# Swapping residues in a nanobody against a viral oxygenase

The target is a 2-oxoglutarate/Fe(II)-dependent oxygenase from unclassified Kyanoviridae.

Target sequence: MSIELNDFIHVYENALEPGICDFLINVFDTNTEKHEVIRNDKRPNFTQFNLTENCQISEQVNTIHNILIAKVFEYKKKYYEFVHDKCFPAINNFEQFRIKKYNQGGEDLFDTHVDVLDYDTARRFLSFMWYLNDVDEGGETVFTDMRIKPKKGSLLVFPPLWLFPHRGDAPISNAKYIMSVYLHYK

Starting nanobody, numbered sequentially: QVQLVESGGGSVQAGGSLRLSCAASGSISSLQLMGWYRQAPGKQRELVAAIVGDIVIDYADFVKGRFTISRDNAKNTVYLQMNSLKPEDTAVYYCKAYSGPGGYYDKSPDYWGQGTQVTVSS

All structures and outcomes here are computed rather than measured, so real binding may differ.

## S30→Y

Problem: What does the swap S30→Y in CDR1 do to the starting template?

Solution: Predicted binding is about the same, and the template stays. Serine only grazes target Q56, and the larger tyrosine finds no steady partner.

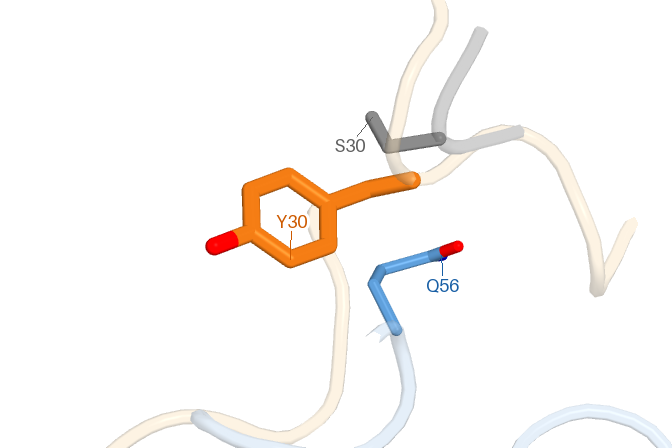
S30→Y near target Q56, with the old side chain gray, the new one orange and target residues blue. These views use one predicted model apiece and draw its polar contacts as dashes; the text counts only contacts that most of the models share.

## V52→F

Problem: How does V52→F in CDR2 fare?

Solution: Predicted binding is much weaker. Valine rests against N66 and I69 on a target helix, whereas the mutant cannot be placed reliably. The ring is probably too bulky.

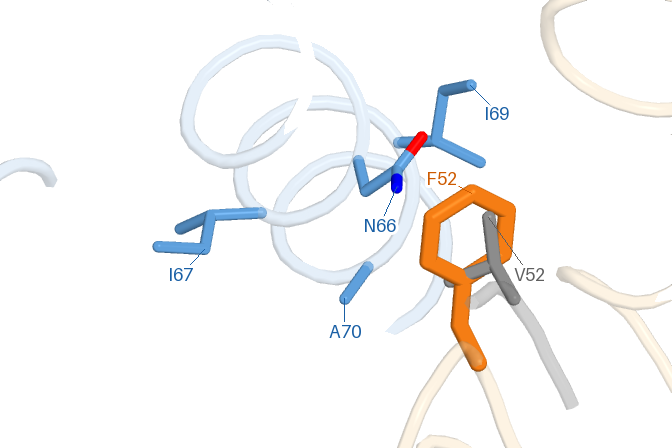
V52→F beside target N66, I67, I69 and A70.

## I57→V

Problem: What happens when I57→V trims one carbon from CDR2?

Solution: Predicted binding is stronger, making this mutant the template. Both side chains lie against target A70 and F73, so valine may simply fit more comfortably. Elsewhere, target K186 loses a like-charge encounter with binder K96 and packs against binder D110.

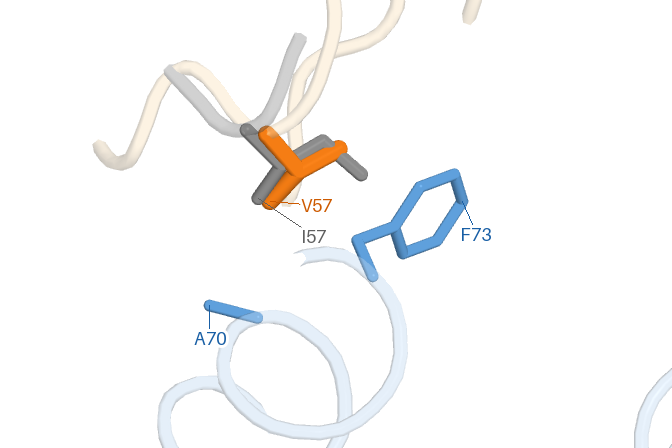
I57→V beside target A70 and F73.

## V52→R

Problem: What does V52→R, a charged swap in CDR2, bring?

Solution: Much weaker predicted binding. Valine's packing against target N66 and I69 gives way to an uncertain pose, suggesting that long, charged arginine cannot fit there.

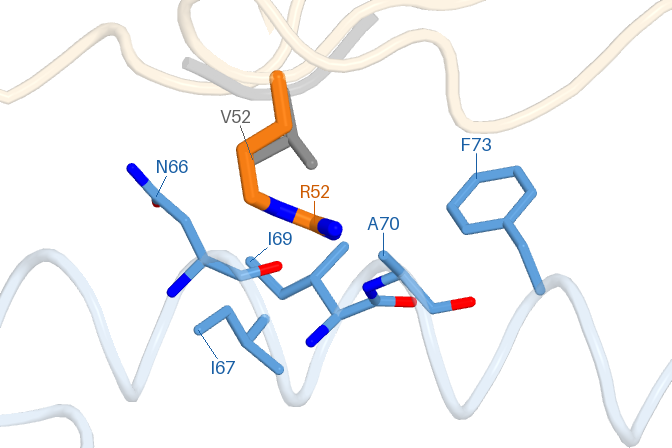
V52→R laid onto the earlier design's pose, near target N66, I69, A70 and F73.

## D58→Q

Problem: Does removing a CDR2 charge with D58→Q matter?

Solution: Yes, predicted binding is weaker. Glutamine still touches target F73 but cannot keep aspartate's salt bridge to target K77, the likely cost.

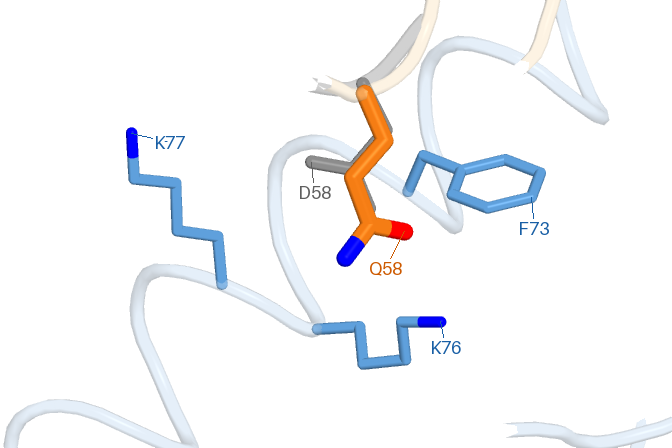
D58→Q beside target F73, K76 and K77.

## G102→A

Problem: What follows when G102→A adds a methyl group to CDR3?

Solution: Predicted binding is essentially unchanged, so glycine stays. It has no steady target contact in this template, and alanine merely brushes target H65, I69 and F94.

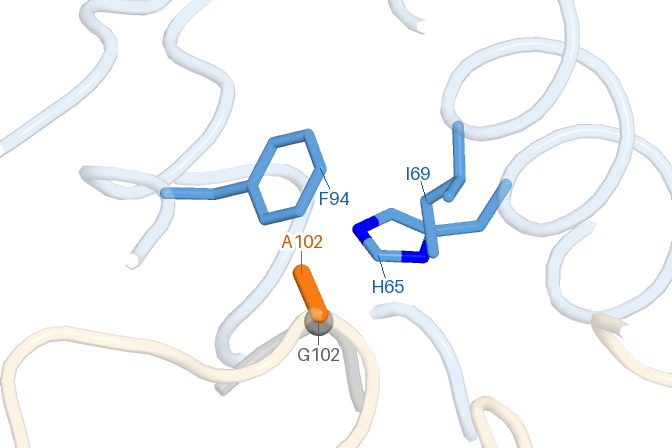
G102→A near target H65, I69 and F94.

## Y98→W and K107→D

Problem: How do Y98→W and K107→D act together in CDR3?

Solution: The pair gives stronger predicted binding, and both enter the template. Tryptophan keeps tyrosine's hydrogen bond to the target N92 backbone. Aspartate just reaches the target's positive R123, where lysine had no steady contact.

Binder D110 loses its salt bridge to target K186, but binder G102 gains backbone hydrogen bonds to target F94 and Q96. The loop may be better seated, though neither swap can be credited alone.

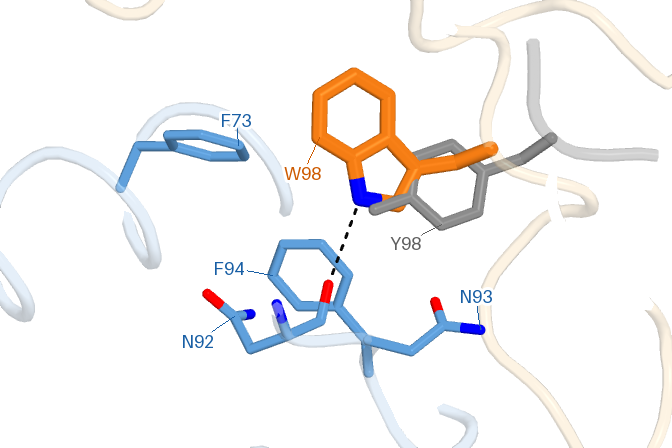
Y98→W beside target F73, N92, N93 and F94.

## Y105→N

Problem: What comes of trading a CDR3 ring for an amide with Y105→N?

Solution: Predicted binding is stronger, and the swap carries forward. Tyrosine packs against and hydrogen-bonds to target D120, while asparagine only skims target D120 and R123. These contacts do not explain the gain.

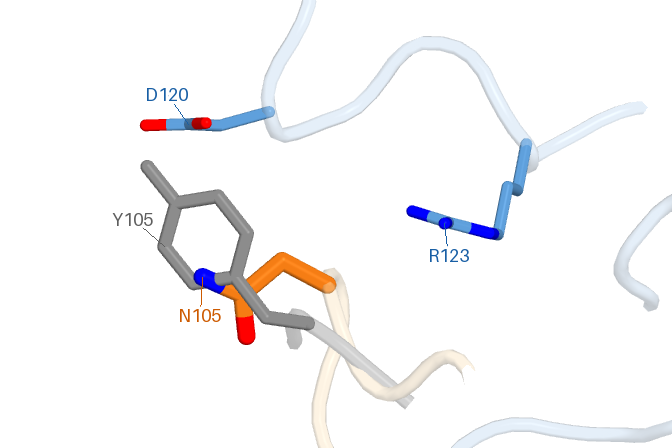
Y105→N near target D120 and R123.

## V52→R with the altered CDR3

Problem: How does V52→R in CDR2 behave on this template?

Solution: Again, predicted binding is much weaker. Valine still sits against target N66 and I69, and arginine leaves no dependable pose. As with phenylalanine, size is a plausible obstacle.

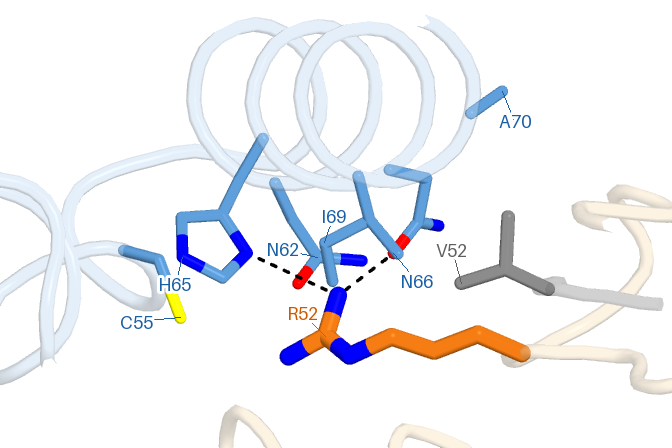
V52→R near target N62, H65, N66 and I69.

## G53→S

Problem: What does a small polar swap in CDR2, G53→S, do?

Solution: This mutant's predicted binding is weaker. Either residue only grazes target N66, but binder Q32 loses its hydrogen bond to that residue, and binder L33 loses its packing against target I69.

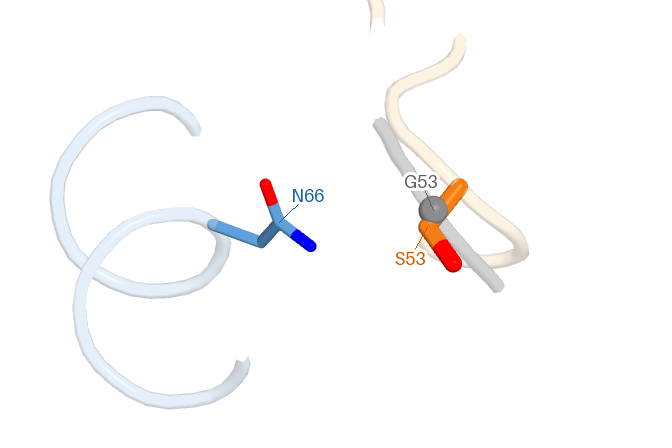
G53→S near target N66.

## G53→H

Problem: And the larger G53→H?

Solution: Predicted binding is weaker here too. Histidine hardly touches target N66, the same Q32 and L33 contacts vanish, and binder I55 stops packing against N66. Both mutants suggest that glycine lets neighbouring binder residues settle onto the helix.

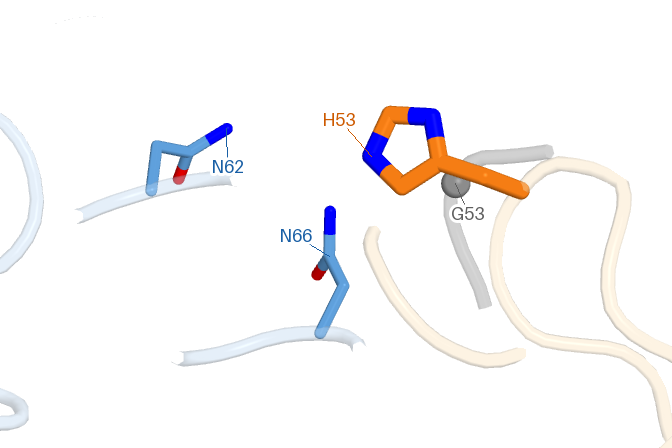
G53→H near target N62 and N66.

## D110→A

Problem: What is the effect of D110→A in CDR3?

Solution: Predicted binding comes out weaker. Aspartate lightly touches target N93 and K186, while alanine holds no contact. Hydrogen bonds from binder Q32 and W98 to the target also disappear, so aspartate may help position the interface.

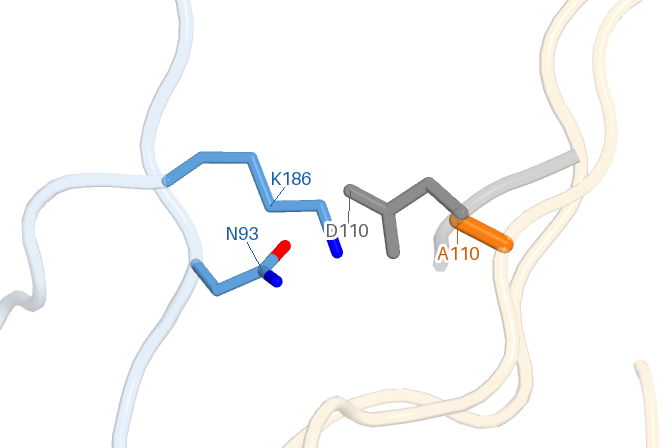
D110→A near target N93 and K186.

## G103→D

Problem: What happens when G103→D adds an acid to CDR3?

Solution: Predicted binding is stronger, and this mutant becomes the template. Glycine only brushes the target, whereas aspartate forms a salt bridge with target R98, a likely source of the gain. Binder S99 also gains a hydrogen bond to target K186, and binder P101 settles against target H65 and I69.

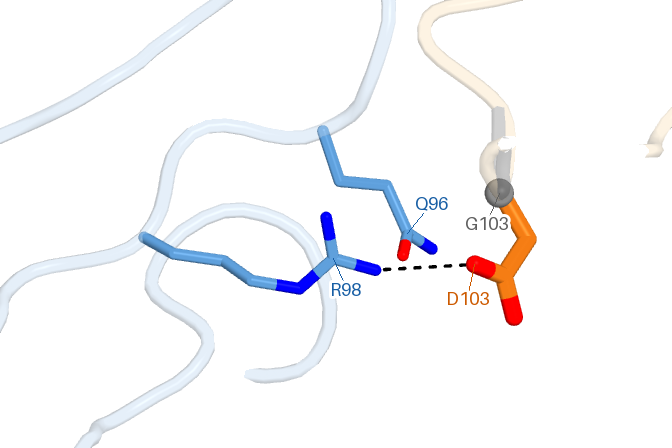
G103→D beside target Q96 and R98.

## V57→I

Problem: How does the reverse swap V57→I in CDR2 fare now?

Solution: It makes predicted binding weaker. Contacts with target A70 and F73 persist, but binder A50 comes off F73 and binder S99 loses its bond to target K186. The extra carbon may nudge the nanobody out of place.

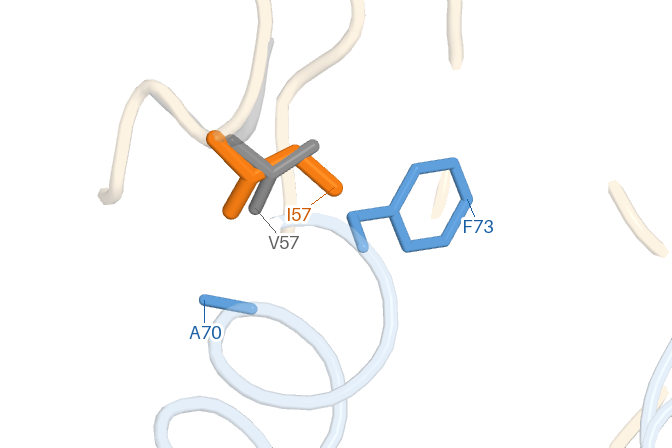
V57→I beside target A70 and F73.

## G102→A next to D103

Problem: What does G102→A do in the present CDR3?

Solution: This time predicted binding is weaker. Alanine keeps the backbone bonds to target F94 and Q96, but binder S99 loses its hydrogen bonds to target N93 and K186. A methyl tolerated when this position was loose may be awkward now that it is anchored.

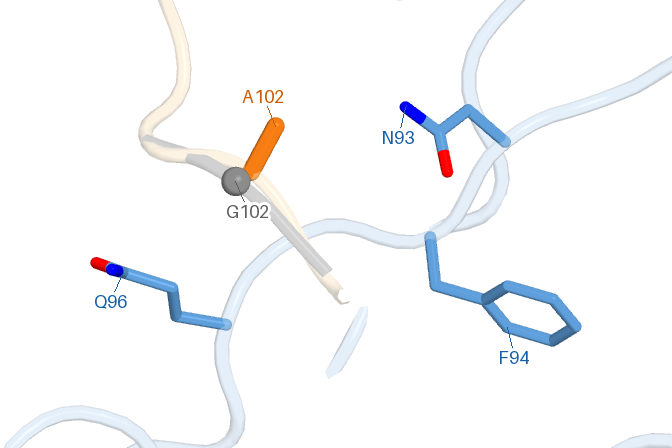
G102→A beside target N93, F94 and Q96.

## P101→F

Problem: What does an aromatic swap in CDR3, P101→F, change?

Solution: Predicted binding is weaker. Phenylalanine keeps proline's contacts with target T52, H65, I69 and F94 and adds E95, Q96 and F97, yet binder S99 again loses both hydrogen bonds. Proline's rigidity may matter more than extra packing.

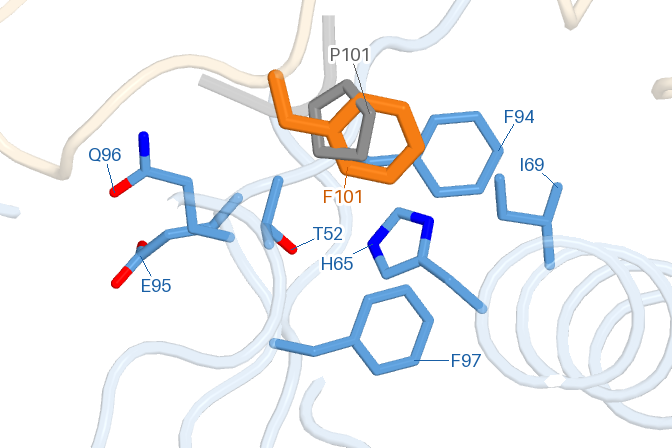
P101→F among target T52, H65, I69 and F94 through F97.

## The final design

The best design carries I57→V, Y98→W, G103→D, Y105→N and K107→D, and its predicted binding is much stronger than the starting nanobody's.

Final sequence: QVQLVESGGGSVQAGGSLRLSCAASGSISSLQLMGWYRQAPGKQRELVAAIVGDIVVDYADFVKGRFTISRDNAKNTVYLQMNSLKPEDTAVYYCKAWSGPGDYNDDSPDYWGQGTQVTVSS

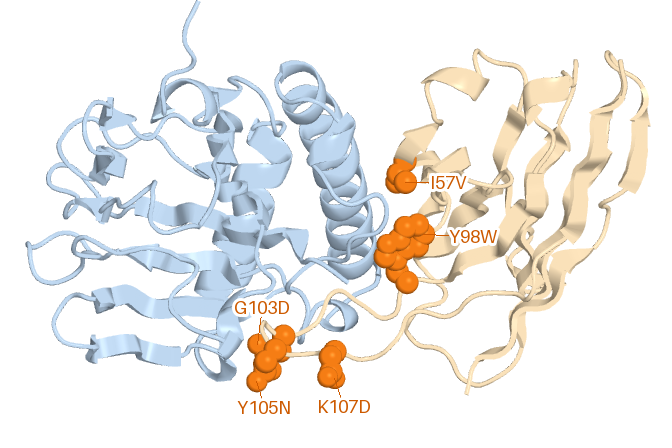
The final complex, with the target pale blue, the binder pale orange and changed side chains as orange spheres.

## What this target wants

Along the target helix from N66 to K77, the predictions favor compact binder residues: valines at 52 and 57, and glycine at 53. Binder L33 and I55 add hydrophobic packing, Q32 hydrogen-bonds to target N66, and acidic D58 pairs with target K77.

Along target N92 to R98, they favor a closely seated CDR3. Binder W98, tested only together with D107, supplies aromatic packing, and S99 supplies hydrogen bonds. Rigid P101 packs beside G102, whose backbone pairs with the target's, and acidic D103 meets target R98. Aspartate is preferred over alanine at binder position 110, and asparagine over tyrosine at 105.

The predictions argue most against bulk at binder position 52, and also against side chains at 53 or an anchored 102, an aromatic ring at 101, and losing the acids at 58 and 110. More contact alone does not ensure stronger predicted binding.